The binder covers a surface of the Roadblock/LC7 domain-containing protein from a Nitrosopumilaceae archaeon that spans one helix, a neighbouring loop and the N-terminal tail. Exposed leucines and a methionine give this site a hydrophobic character, with charged side chains around them.

Target sequence: MLSLLPAQITETLDKECAKWLKRSNVIFIRVLNPLGRPVSGGFKDKAPKMSKEREKTLFSQLRLDSTMRKEFNEYLGELDYTIAKRKKMTVISVPITDYLVVVAVKNEENAKKLAEKLIIKFGKIFA

Starting minibinder, 66 residues: SKYAFSPEVQKKVNKVKRQIVKDSAGLLAKILALGGGARRENLKRFNEDLAFRFKLVEERFAKKYL

A model of the two together, with the target as the first chain:
């Protein structure tokens, strides 16, 4: 089953996601299509695993949150990113085009800087 | 729909569903440009994914309003 992105873009996404996964505190990175299906990225090898059904639900819910936040774009402007601080990790979501980049990190002191870096790196790939 | 939403809540549900369709239009266009079996298989996957998203929307609103 094809990702429906050009192969060059998919390869570049995979390389960029791999760089992010090399960071010591990254738990996972995923690039989600408009329907919430992952098209790039993955979990770090030692990350606690949830079932595939739970992963599908998690990413579909994150995608839905991003979609629903568009309701107020006319008044608030377009959303740049969100940061959800949880007890075990911080989840950063960055909408780029109709795709969504999601990164989970542990012990991150500057999630805003990471979110801005995600915008730059992945924004150039989809440009 | 599995849920008995009021007309007002149903309008909110439908607005989110329309946004999902709008956001997915580019992907659908790429699928429709494929030929033969590839188009058929990708369209089946697309419709399954879309139905799953619609189900999650309804569940979100049911939890909030019911």

Two binder helices lie across the site. The first reaches target L4 in the tail, L35 in the loop, and T67, M68 and K70 on the helix. The second covers target L35 and R37 and follows the helix from K56 to M68. All structures and binding effects described here come from computation rather than experiment. Each candidate carries one or more swaps in the working design, the best binder up to that point, and is compared with it.

## Candidate 1

L27->R + L50->V + F52->L alters a leucine resting on target L4, another grazing target L35, and a phenylalanine lying against target K56 and S60. Predicted affinity falls sharply. The complex cannot be modelled reliably, so the new contacts are unknown. A charge beside the hydrophobic tail may be costly, but the three effects cannot be separated.

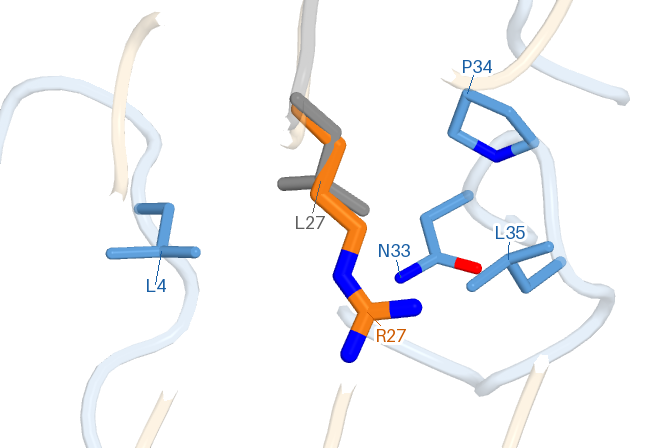
L27->R laid onto the starting pose, with the old side chain gray, the new one orange, and target L4, N33, P34 and L35 blue. Only one of the repeated predictions is pictured each time, with dashes for its possible hydrogen bonds; only those that persist from model to model count as bonds in the text.

## Candidate 2

F46->Y adds a hydroxyl to a ring that sits against target L35. Predicted affinity is essentially unchanged. Tyrosine keeps the contact, which suggests that either ring can cover this leucine.

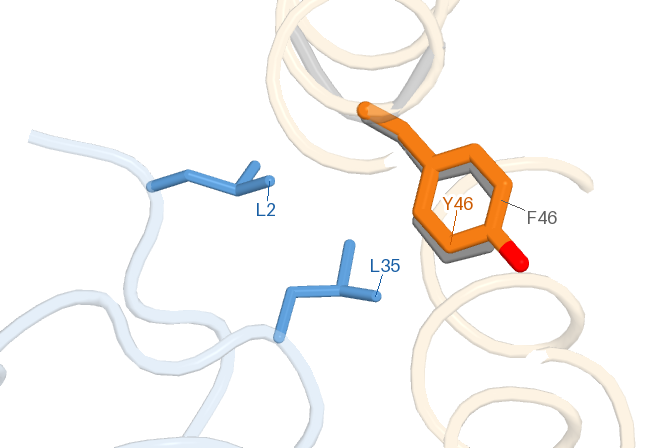
F46->Y beside target L2 and L35.

## Candidate 3

R40->S shortens a second-helix residue with no lasting target contact. The swap is computed to be neutral. Serine also stays clear of the target, which probably explains the indifference.

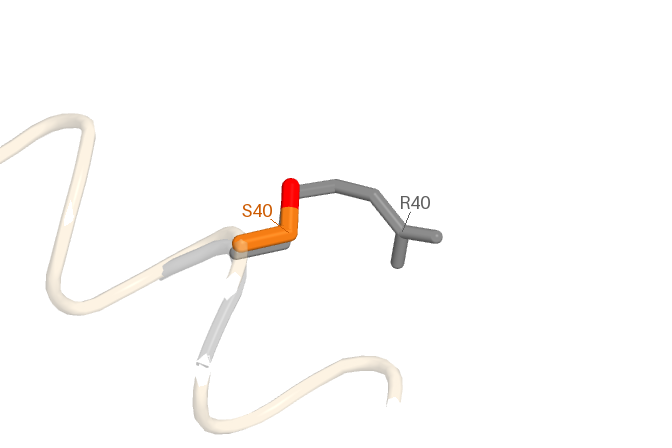
R40->S, with no target residue near enough to draw.

## Candidate 4

D23->N + R45->E + R60->W changes three charged residues. Binder D23 forms a salt bridge with target K70, and R45 lies against the like-charged target R37. Binder R60 pairs with target D65, hydrogen-bonds to Q61 and touches L64 and M68. The combination is computed to be strongly unfavorable. E45 gains a salt bridge to target R37 and N23 makes hydrogen bonds, but W60 finds no stable partner. Losing the original salt bridges probably outweighs these gains.

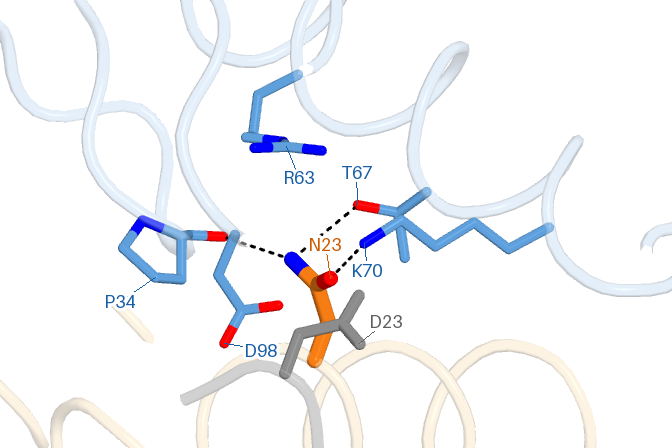
D23->N among target P34, R63, T67, K70 and D98.

## Candidate 5

D49->N neutralizes an aspartate that touches target L35 and forms a salt bridge with target R37. Predicted affinity decreases steeply. Asparagine still meets the leucine, but the bridge disappears, and binder R45 also loses touch with target R37. Because the two side chains are so alike in size, the negative charge is likely what matters.

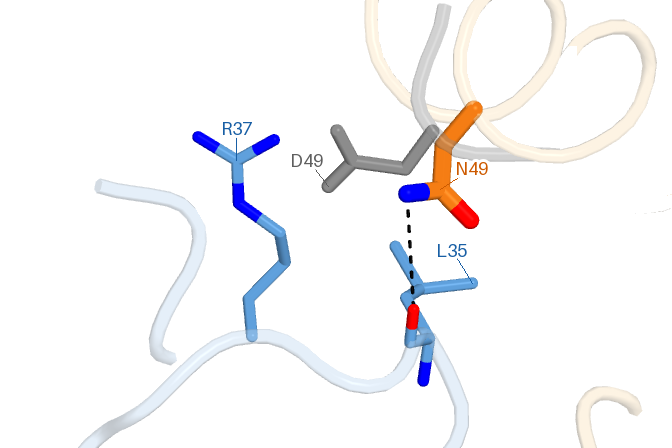
D49->N next to target L35 and R37.

## Candidate 6

D23->Y + S24->V + R53->Y replaces the partner of target K70, a serine on target L35, and an arginine that contacts target L35 and R63 while hydrogen-bonding to T67 and the P34 backbone. Predicted affinity falls. V24 adds target P34, and Y53 reaches target L64 while keeping a bond to T67. Y23 lies against target T67 and K70 but cannot form a salt bridge, one plausible source of the loss.

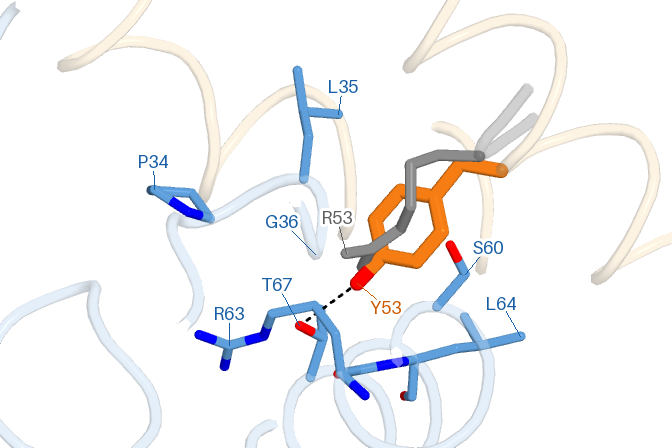
R53->Y amid target P34, L35, R63, L64 and T67.

## Candidate 7

In D23->M + L27->F + R60->K, the original residues engage target K70, L4 and D65, respectively. The result is a large decrease in predicted affinity. F27 spreads onto target N33 and P34, but M23 touches only target T67, and K60 hardly reaches target D65. Extra packing apparently cannot replace the salt bridges, and lysine may lack the reach and hydrogen-bonding geometry of arginine.

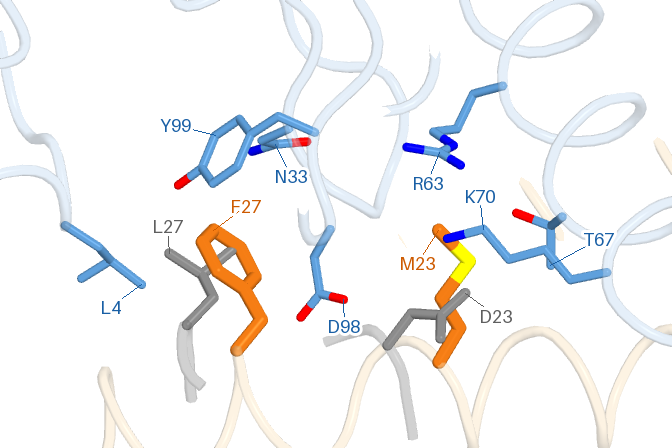
L27->F and D23->M near target L4, N33, T67, K70 and D98.

## Candidate 8

S24->I + L27->S + D49->T acts on the serine at target L35, the leucine at target L4 and the aspartate paired with target R37. These swaps are computed to be highly unfavorable. All three new side chains touch target L35, but position 27 leaves the tail and position 49 loses its salt bridge. That lost charge may be enough to explain the result, as candidate 5 suggests.

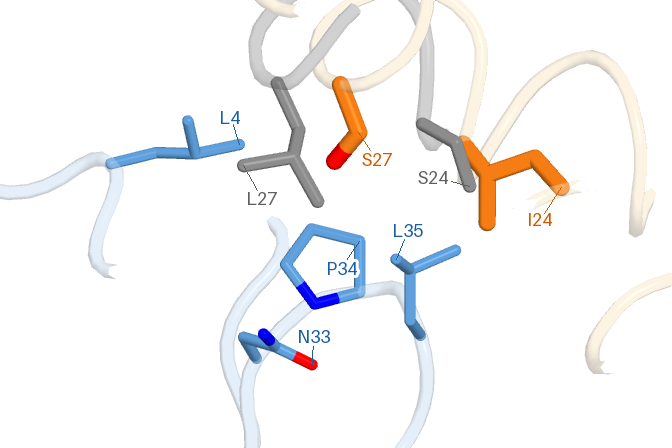
L27->S and S24->I with target L4, N33, P34 and L35.

## Candidate 9

Q19->I + R45->N + F46->H exchanges a glutamine lying across target T67 and K70, the arginine beside target R37, and the ring on target L35. Predicted affinity decreases. I19 retains only target T67, N45 shifts to target M1, and H46 stays on the leucine. Reduced coverage of the helix or a more polar ring could be responsible, though neither is tested alone.

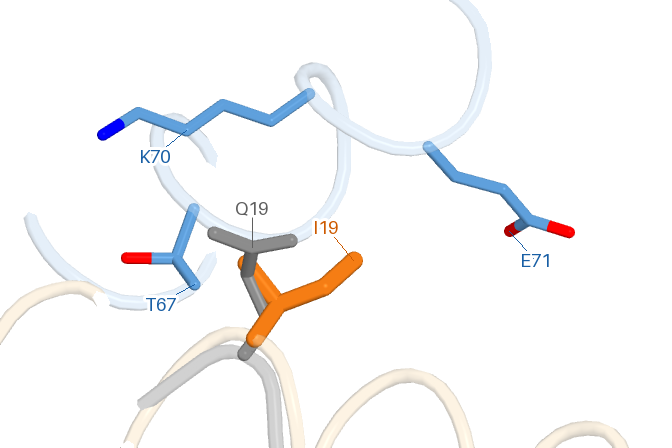
Q19->I facing target T67, K70 and E71.

## Candidate 10

R45->I removes the positive charge that lies against target R37. Predicted affinity holds about level. Isoleucine contacts target L2 instead, as binder I31 now does too. Any relief from repulsion seems too small to matter, and the starting sequence remains the working design.

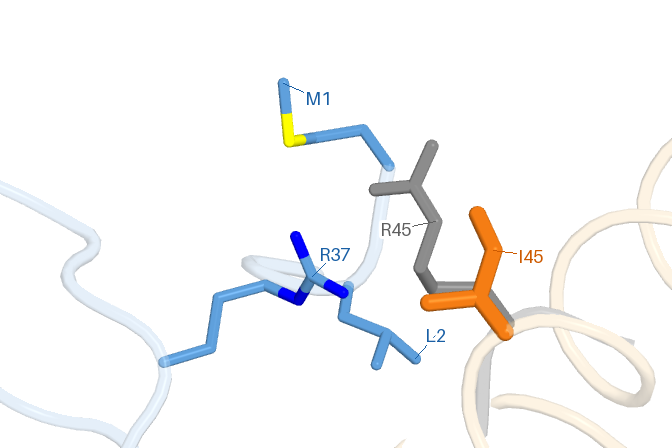
R45->I near target M1, L2 and R37.

## Candidate 11

K15->N replaces a first-helix lysine that only brushes target E71. There is no appreciable change in predicted affinity. Asparagine makes no persistent contact, implying that the lysine contributes little.

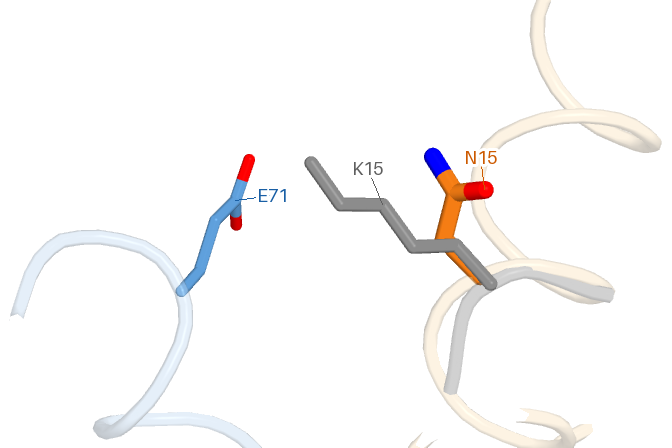
K15->N opposite target E71.

## Candidate 12

A4->N + R45->I + F52->Q changes a loop alanine with no regular target contact, the arginine against target R37, and the phenylalanine on target K56 and S60. Predicted affinity rises, and this candidate becomes the working design. I45 touches target M1, while N4 and Q52 have no consistent partners. Binder R53 and L56 both gain contact with target L64, and R53 trades its earlier hydrogen bonds for one to the target S60 backbone. This repacking may help, but the contacts give no clear explanation. Since R45->I alone is neutral, the gain appears to need at least one of the other swaps.

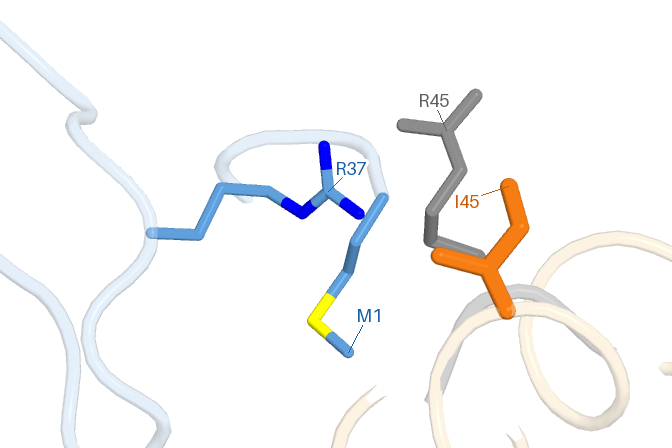
R45->I with target M1 and R37.

## Candidate 13

D23->N, now made alone, neutralizes the aspartate that pairs with target K70 but also sits near the like-charged target D98. Predicted affinity falls far below that of the working design. Asparagine makes only glancing contacts, and binder R53 loses its hold on target S60 and L64. The salt bridge seems worth much more than any repulsion avoided.

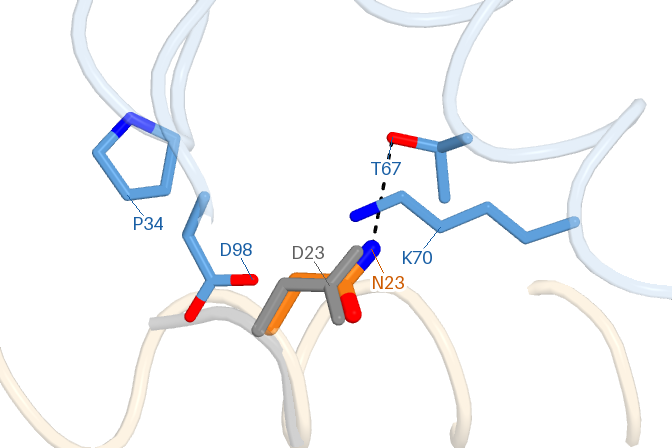
D23->N surrounded by target P34, T67, K70 and D98.

## Candidate 14

I31->T puts a smaller, more polar residue where isoleucine meets target L4. The computed effect on affinity is negligible. Threonine only skims that leucine, while binder L27 gains contact with target L35. Either this peripheral contact matters little or the new one compensates.

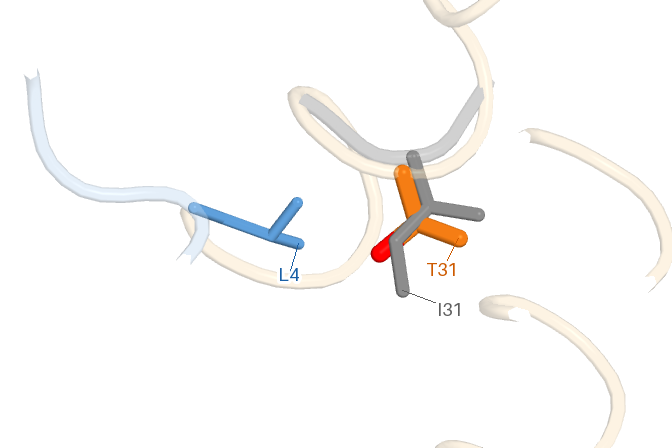
I31->T beside target L4.

## Candidate 15

K15->R exchanges a lysine that, in the current working design, forms a salt bridge with target E71. Predicted affinity stays about the same. Arginine preserves both the charge and the bridge, so the two appear interchangeable here.

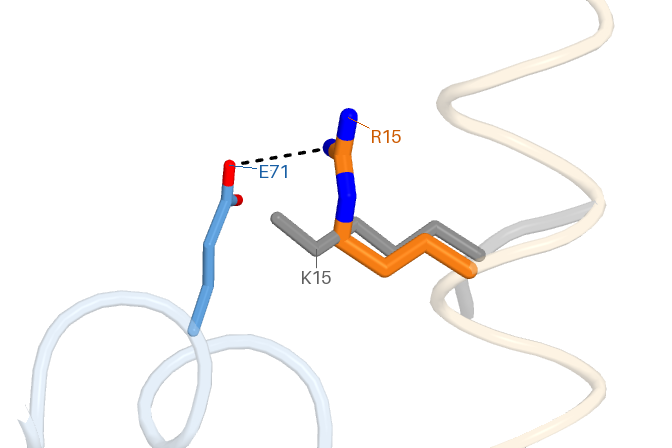
K15->R facing target E71.

## Candidate 16

R53->M replaces the arginine that lies among target L35, R63 and L64 and hydrogen-bonds to the target S60 backbone. Predicted affinity increases, and the swap is carried forward. Methionine packs against all of these residues. Binder L50 also settles onto target L35, and binder R60 regains a hydrogen bond to target Q61. A flexible, uncharged chain probably suits the flanking leucines while avoiding repulsion from target R63.

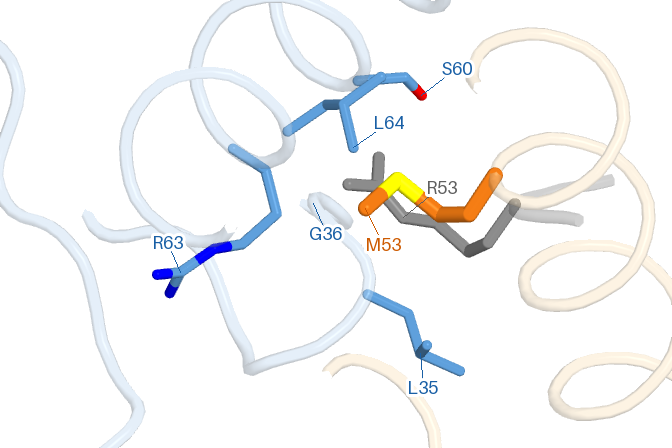
R53->M among target L35, G36, S60, R63 and L64.

## Candidate 17

S24->Q + F46->Y + L56->A alters two residues on target L35 and a leucine covering target S60 and Q61. The set is computed to be unfavorable. Q24 and Y46 keep their contacts, but A56 only grazes target L64, and binder R60 loses its bond to target Q61. F46->Y alone is neutral in the starting design, so the shortened side chain at 56 is a reasonable suspect, although Q24 may contribute.

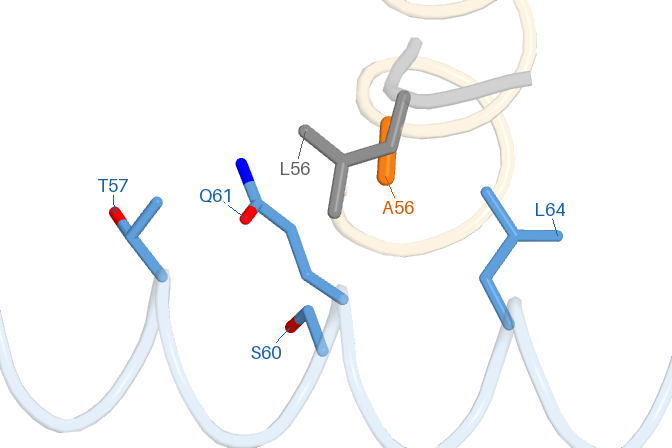
L56->A alongside target T57, S60, Q61 and L64.

## The final design

The best design overall is candidate 16, which carries A4->N + R45->I + F52->Q + R53->M. Its predicted affinity is far above that of the start, and its interface is modelled with confidence.

Final sequence: SKYNFSPEVQKKVNKVKRQIVKDSAGLLAKILALGGGARRENLKIFNEDLAQMFKLVEERFAKKYL

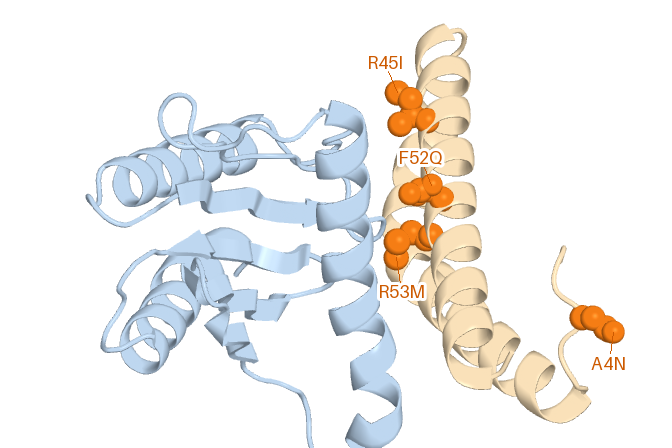
The final complex, with the target pale blue, the binder pale orange and the side chains that differ from the start as orange spheres.

## What the target favors

The predictions favor a hydrophobic centre flanked by complementary charges. The clearest requirements are aspartates at binder positions 23 and 49, paired with target K70 and R37, where even asparagine is computed to be very costly. Arginine at 60, reaching target D65 and Q61, also appears worth keeping, although it is only ever replaced together with D23.

At the centre, methionine is favored over arginine at binder position 53, between target L35 and L64. Around it, the best model retains nonpolar side chains: L27 on target L4, F46 and L50 on target L35, L56 and V57 along the target helix, and V16 and F61 on target M68. Isoleucine at 45 and glutamine at 52 are favored only as part of a group with N4, while positions 15, 31, 40 and 46 tolerate the single swaps tried.

Above all, the predictions argue against giving up either aspartate's salt bridge for extra packing or hydrogen bonds. They also disfavor a positive charge beside target R63 and, more tentatively, small or polar replacements for binder L27 and L56.